Side-chain swaps in a minibinder for an AprI/Inh family inhibitor

The target is an AprI/Inh family metalloprotease inhibitor from an unclassified Brevundimonas.

Target sequence: MTTSASTPSQAVPQDAVGLWRISIAGDARGCLLALNLNAANGGYGLLLEDCRLPELSKARSWRMTPSGLELRDEGGAVLTRLGRQTVDAYRAEGGGPAYLMARAPLT

Starting minibinder: NNSPEPSVDELLASYQLFPEQALEARESRGVSRRAMRKIFLKLRKEQRRTLKKREDEMSEEERERFEELEELWREVIAELQ

In silico complex, binder last:
Amino acid sequence: MTTSASTPSQAVPQDAVGLWRISIAGDARGCLLALNLNAANGGYGLLLEDCRLPELSKARSWRMTPSGLELRDEGGAVLTRLGRQTVDAYRAEGGGPAYLMARAPLT
Amino acid sequence: NNSPEPSVDELLASYQLFPEQALEARESRGVSRRAMRKIFLKLRKEQRRTLKKREDEMSEEERERFEELEELWREVIAELQ
Repeated sequence: MTTSASTPSQAVPQDAVGLWRISIAGDARGCLLALNLNAANGGYGLLLEDCRLPELSKARSWRMTPSGLELRDEGGAVLTRLGRQTVDAYRAEGGGPAYLMARAPLT
Repeated sequence: NNSPEPSVDELLASYQLFPEQALEARESRGVSRRAMRKIFLKLRKEQRRTLKKREDEMSEEERERFEELEELWREVIAELQ
């Protein structure tokens, strides 16, 4: 038996809190990424582990905006903006690398 | 264009989420167990520090919840050893 679920029309920061894997489509390289709600440079803190994505290894903070989830460097510059695909998946939008951000695999 | 400061309730919800994810991820085959241990130990340290700084803002119910989450985190850390 499955439960009914409604998808929020706009993600709030709490929706993105958690453990994720971010990678580039068609590339095995990725990073383990944790998003939390600790304050950091006008947004929230994040942690990276085993990051094999050089440009994203600079990420230090994140925030949720109406246009998507932003990962930012130490100076507050946006490294990428990710659009919500589902409650468990974000995808980079725009002209940069094709990042895919999915909740860390369970099974 | 600043992100809102989270409430104590929101910080506690975030603190609860990560031990739940860590327990689920024990069975994951796509993520290094060493990397998982490292990120969760760092996460707990940072989140606990933030909550401790705001202890004076907690209601009695929030303090009880924080203590319950501390027990949950101790279990998770033991499982990650």

All structures and binding outcomes here are computed, not measured.

Swapping Pro6 to Thr and Lys42 to Met in the binder produces looser predicted binding than the starting design, which remains the template, meaning the best design so far. Thr6 rests on the target's Leu37 much as proline did. Met42, on the second helix, reaches the target's Leu47 but cannot form lysine's salt bridge to Glu49, a plausible cost. The binder's N-terminal loop also loses contacts with the target's Tyr44.

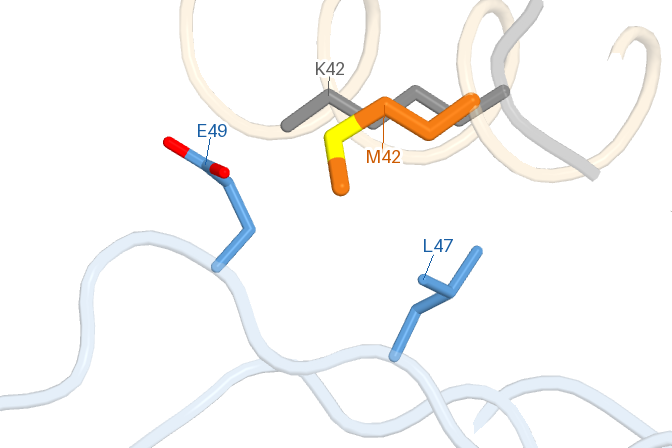
Lys42 to Met near the target's Leu47 and Glu49, with the old side chain gray, the new one orange and target residues blue. Only one of the repeated predictions is pictured each time, with dashes for its possible hydrogen bonds; the text goes by what most predictions agree on, which may be fewer bonds.

Judged against the template, Glu10 to Thr with Ala35 to Tyr confers greatly diminished predicted binding. Thr10, on the first helix, still touches the target's Gln14 but gives up a hydrogen bond to it. Tyr35 spreads over the target's Glu49 and Asp50, where a bulky ring may be a poor match for two carboxylates.

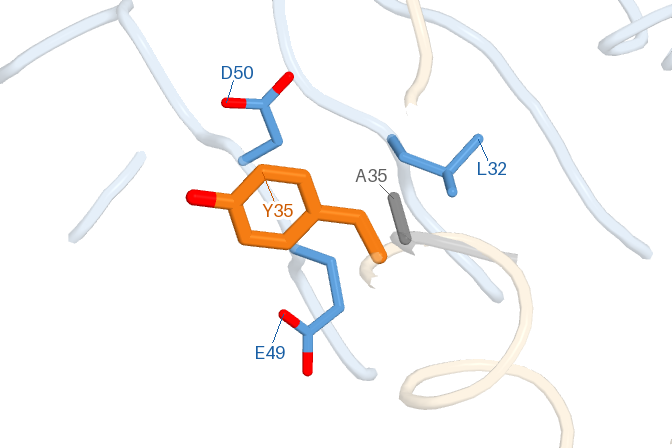
Ala35 to Tyr beside the target's Leu32, Glu49 and Asp50.

For Ala35 to Glu with Leu43 to Gln, the predicted change in binding is a large decrease. Glu35 puts a negative charge next to the target's Asp50, which should repel it. Gln43 gains a hydrogen bond to the target's Asn36, but it also places a polar group against the nonpolar Ala34 and Leu47. Either swap could be responsible.

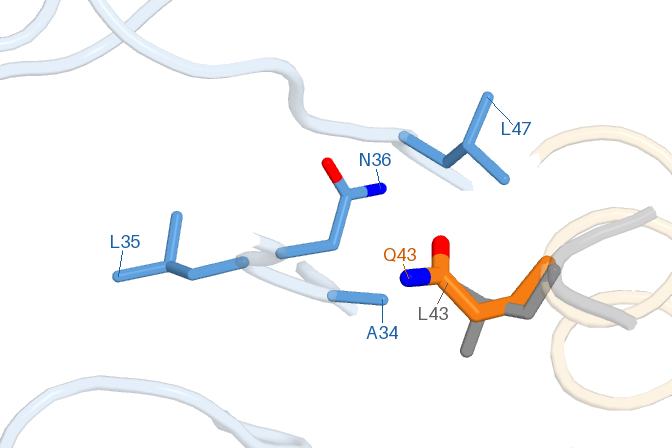
Leu43 to Gln among the target's Ala34, Leu35, Asn36 and Leu47.

A variant with Ser3 to Ala, Glu10 to Ser, Ser14 to Ala and Phe18 to Gln is predicted to bind more loosely than the template. Ala3 and Ser10 preserve the old contacts, and Ala14 settles against the target's Val17. The clearest loss is at position 18, where phenylalanine covered the target's Val17, Gly18, Ala34 and Asn36, and glutamine only grazes Val17.

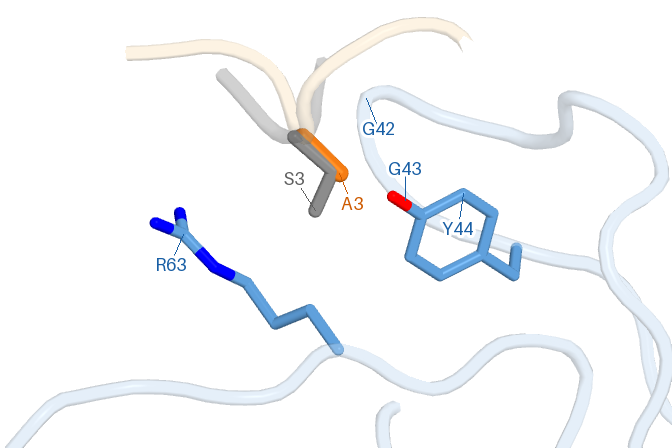
Ser3 to Ala alongside the target's Gly42, Gly43, Tyr44 and Arg63.

Against the template, Pro4 to Tyr with Gln21 to Leu confers essentially no change in predicted binding. Tyr4 loses proline's backbone hydrogen bond to the target's Tyr44. Leu21 draws away from the target's Gly18 and Leu19 and drops a hydrogen bond to the Leu19 backbone. These contacts look dispensable, though the template stays as it is.

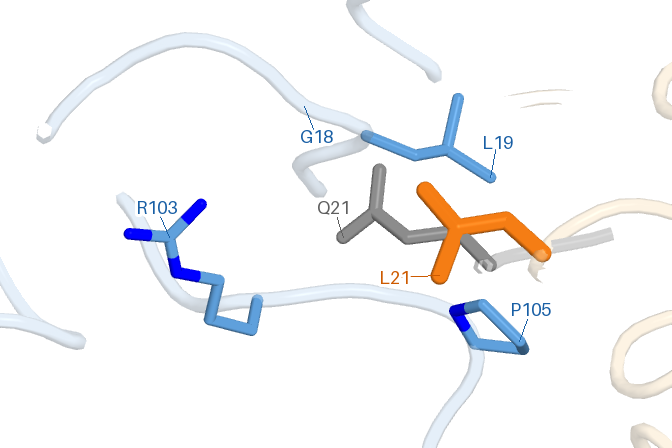
Gln21 to Leu near the target's Gly18, Leu19, Arg103 and Pro105.

The computed effect of Asn2 to Thr, Phe18 to Ile, Glu27 to Tyr and Ser28 to Ala is a decrease in binding. Positions 2 and 27 make little contact either way, while Ala28 gives up a hydrogen bond to the backbone of the target's Pro105. Ile18 only brushes the target's Val17 and Gly18, which suggests that being hydrophobic is not enough to replace the ring.

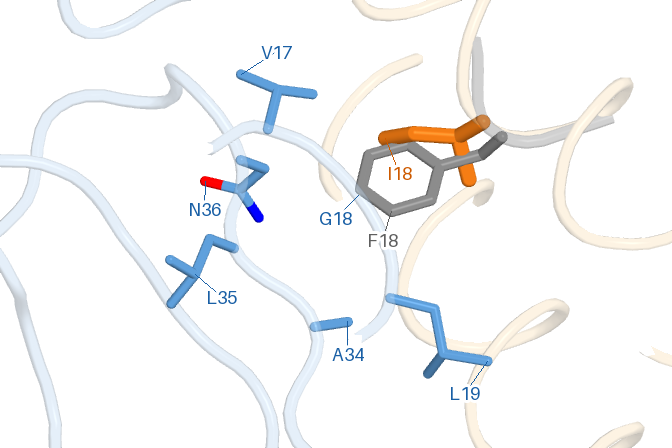
Phe18 to Ile with the target's Val17, Gly18, Leu19, Ala34, Leu35 and Asn36.

Asn2 to Pro with Gln21 to Asn, compared with the template, produces tighter predicted binding. The contacts do not explain why. Pro2 stays at the fringe of the target's Gly42 and Arg63, and the shorter Asn21 has no lasting contact with the target. Proline might stiffen the N-terminal loop, but that is a guess. This variant becomes the template.

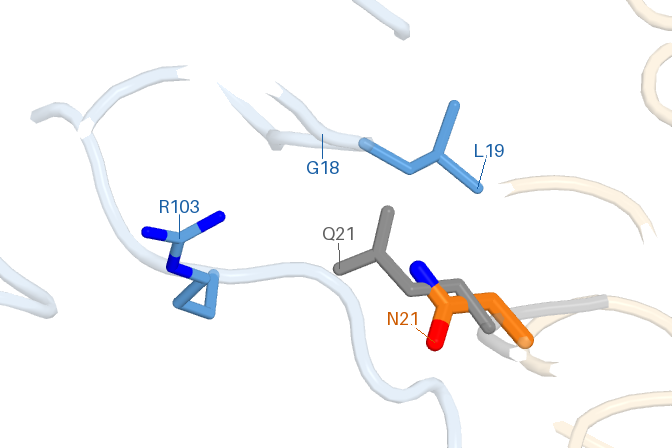
Gln21 to Asn near the target's Gly18, Leu19 and Arg103.

Judged against the new template, Glu10 to Phe, Ser14 to Glu, Gly30 to Gln and Ala35 to Val confer much weaker predicted binding. Glu14 and Gln30 form hydrogen bonds to the target's backbone at Leu37 and Leu106, while Phe10 loses one to Gln14, and Val35 meets the acidic Glu49 and Asp50. Meanwhile, the binder's Ser3 and Pro4 lose backbone hydrogen bonds, and its Leu11 leaves the target's Leu37. The larger side chains may be displacing this end of the binder.

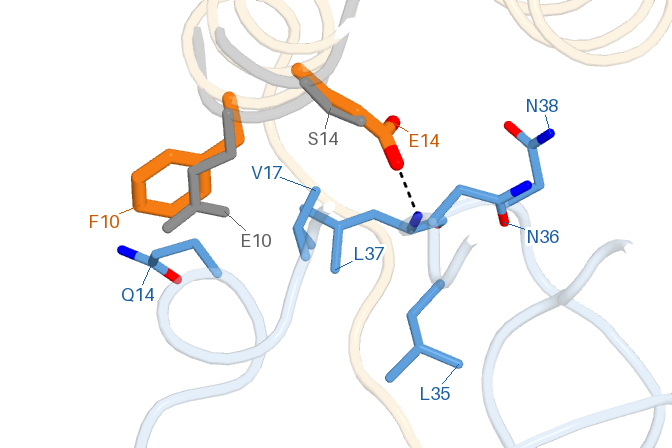
Ser14 to Glu and Glu10 to Phe with the target's Gln14, Val17, Leu35, Asn36, Leu37 and Asn38.

For Glu10 to Ala with Glu24 to Lys, the predicted change in binding is an increase. Ala10 touches the target's Gln14 without a hydrogen bond, so that bond appears unnecessary. Lys24 only skims the target's Leu106 and Thr107. Alanine suits a helix, and shedding two negative charges may help near the target's acidic residues, but no new contact accounts for the gain. Both swaps join the template.

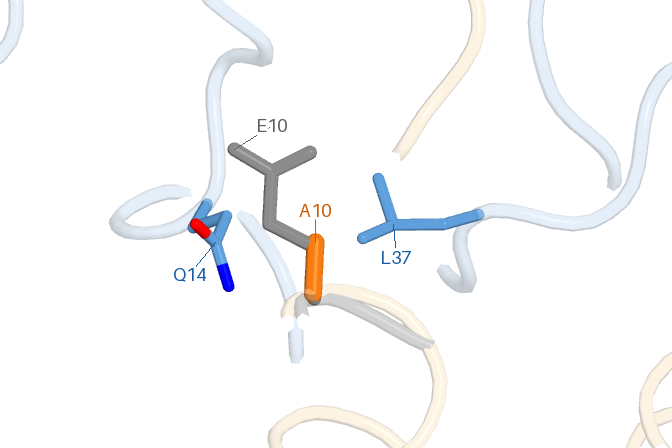
Glu10 to Ala beside the target's Gln14 and Leu37.

Combining Glu5 to Arg, Leu11 to Ile, Glu27 to Asn and Ser32 to Arg produces far looser predicted binding than the template. Positions 5 and 27 had little contact to lose, and Arg32 forms no salt bridge with the target's nearby Asp50. The notable change is that Ile11 scarcely reaches the target's Leu37, which leucine sat firmly against.

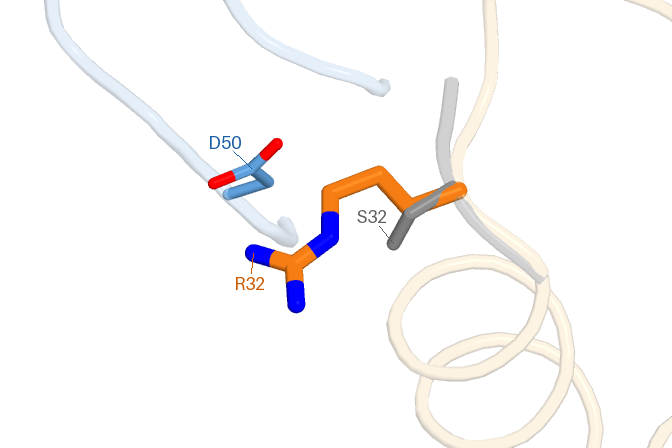
Ser32 to Arg near the target's Asp50.

Relative to the template, Glu5 to Gln with Leu11 to Ile confers sharply diminished predicted binding. Ile11 loses the target's Leu37 altogether, and Gln5 loses a faint contact with its Val12. Isoleucine branches closer to the backbone than leucine, so its shape probably fits this spot poorly. However, both Ile11 variants also replace Glu5, so the two effects cannot be separated.

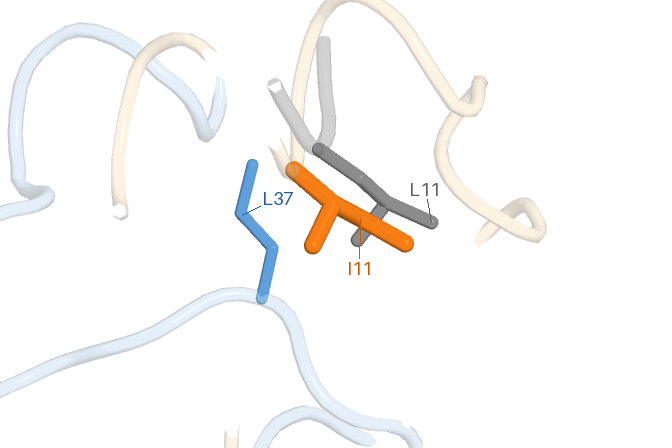
Leu11 to Ile next to the target's Leu37.

The modelled result of Ser3 to Asn, Ala35 to Gln, Lys38 to Arg and Glu46 to Ser is an increase in binding. Asn3 shifts from the target's Gly42 to lie against Tyr44, Arg63 and Met64, hydrogen bonding to the Met64 backbone. Gln35 forms a hydrogen bond with the target's Asp50, and its neutral amide can donate one without the repulsion expected of glutamate. Arg38 keeps the salt bridge to the target's Glu49, and Ser46 adds a hydrogen bond to its Asn38. No single swap can be credited, and all four enter the template.

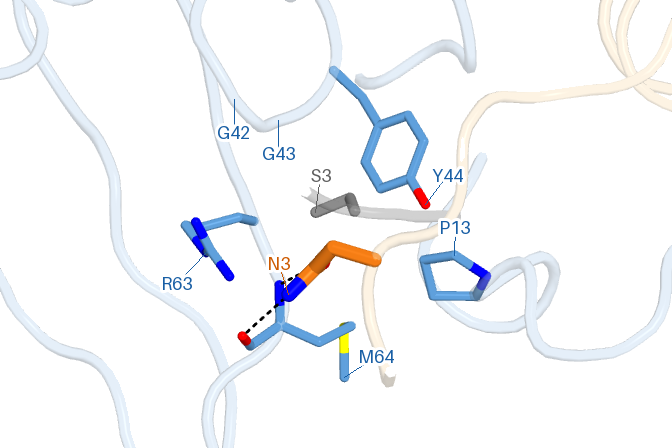
Ser3 to Asn with the target's Pro13, Gly42, Gly43, Tyr44, Arg63 and Met64.

Asn3 to Gln with Gln47 to Ser gives looser predicted binding than this template. The longer Gln3 keeps the hydrogen bond to the target's Met64 backbone but no longer nestles against that residue. Ser47 trades contact with the target's Asn36 for a hydrogen bond to Asn38, while the binder's Ser46 loses its backbone bond there. Side-chain length may matter at either site.

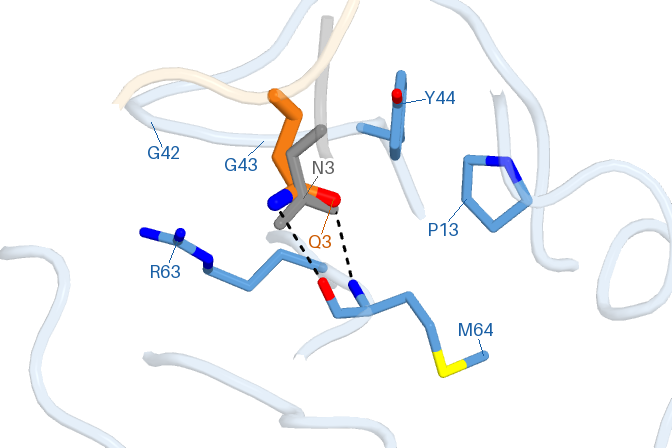
Asn3 to Gln with the target's Pro13, Gly42, Gly43, Tyr44, Arg63 and Met64.

Judged against the template, Ser14 to Asp, Ala25 to Gln, Ser28 to Ala and Met36 to Leu confer diminished predicted binding. Asp14 gains a hydrogen bond to the target's Leu37 backbone, Gln25 stays on its Leu106, and Ala28 touches its Pro105. But Met36 spanned the target's Leu19 and Leu106, and the shorter leucine hardly reaches Leu19. That lost hydrophobic contact is a plausible cause.

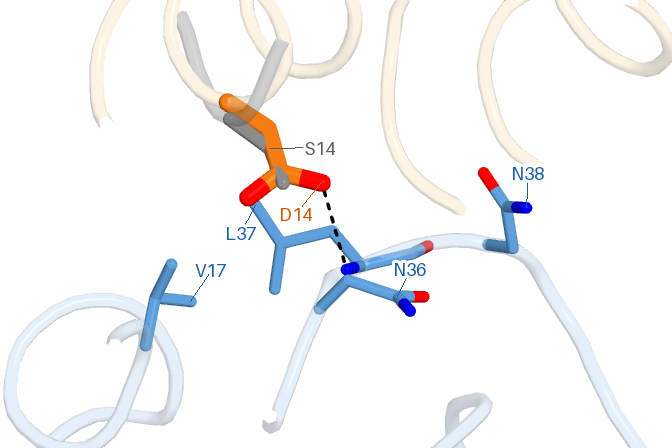
Ser14 to Asp near the target's Val17, Asn36, Leu37 and Asn38.

For Leu17 to Tyr, Phe18 to Tyr, Gly30 to Glu and Gln35 to Ala, the predicted change in binding is a decrease. Both tyrosines leave the target's Val17, although Tyr18 gains hydrogen bonds to the backbone of its Gly18 and Leu35. Glu30 makes little contact, and Ala35 gives up the hydrogen bond to the target's Asp50. The new bonds apparently do not make up for the losses.

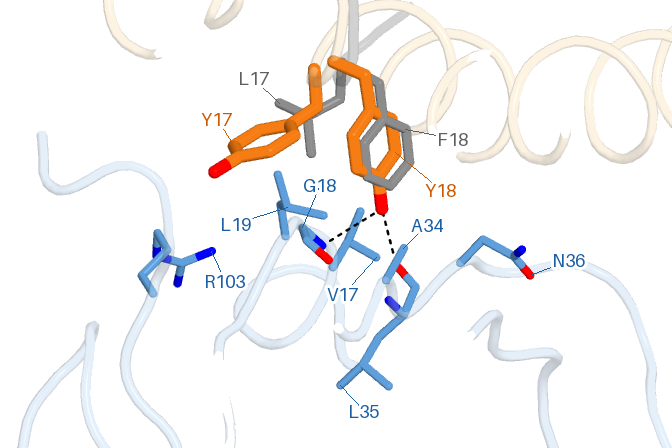
Phe18 to Tyr and Leu17 to Tyr with the target's Val17, Gly18, Leu19, Ala34, Leu35, Asn36 and Arg103.

Pro2 to Glu with Ala13 to Gly, compared with the template, produces roughly equivalent predicted binding. Both positions have at most glancing contact with the target, before or after. The result weakens the idea that proline's stiffness matters at position 2, and the template is unchanged.

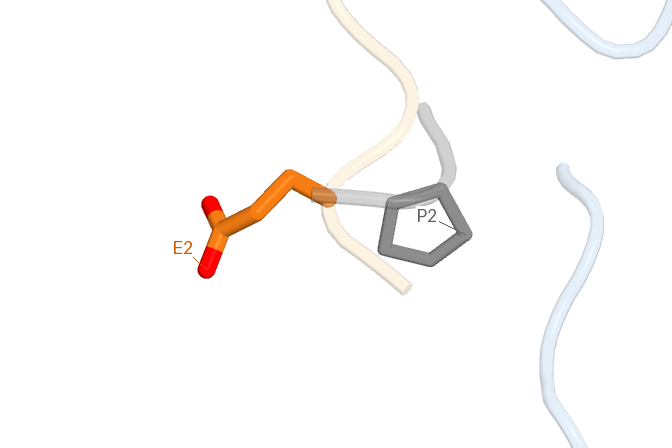
Pro2 to Glu, with no target residue close enough to be drawn.

The best design is therefore the template carrying Pro2, Asn3, Ala10, Asn21, Lys24, Gln35, Arg38 and Ser46. It is predicted to bind far better than the starting design, and its interface is modelled with confidence.

Final minibinder: NPNPEPSVDALLASYQLFPENALKARESRGVSRRQMRRIFLKLRKSQRRTLKKREDEMSEEERERFEELEELWREVIAELQ

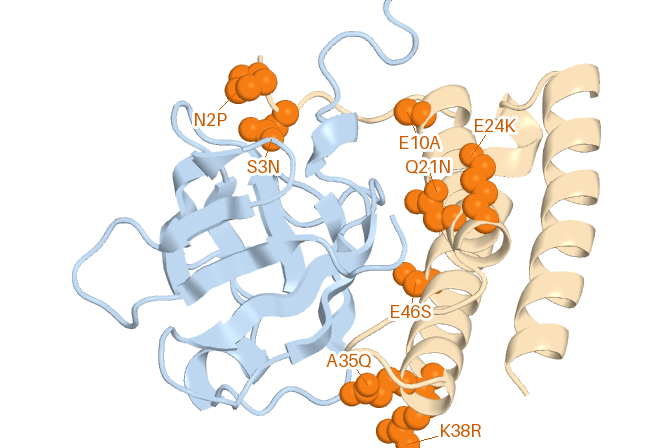
The final complex, with the target pale blue, the binder pale orange and side chains that differ from the start shown as orange spheres.

Since every variant combines swaps, the lessons for individual positions are inferences. The predictions favor a well-fitted hydrophobic center: the binder's Leu11 on the target's Leu37, Leu17 and Phe18 on its Val17, Met36 across its Leu19 and Leu106, and Leu43 on its Ala34 and Leu47. The binder's Ile39, never swapped, covers the target's Leu19 and Leu32 through Ala34.

Around that center, they favor matched polar partners. These are positive side chains at binder positions 38 and 42 for the target's Glu49, a neutral hydrogen bond donor at 35 for its Asp50, serine and threonine at 46 and 50 for its Asn38, and asparagine at 3 for its Met64 backbone. Binder positions 10 and 21 appear not to need their original hydrogen bonds.

The predictions argue against acidic or larger hydrophobic side chains at binder position 35, acids at 14, isoleucine at 11, and giving up nonpolar contact at 18, 36 or 43, even when a new hydrogen bond comes in exchange.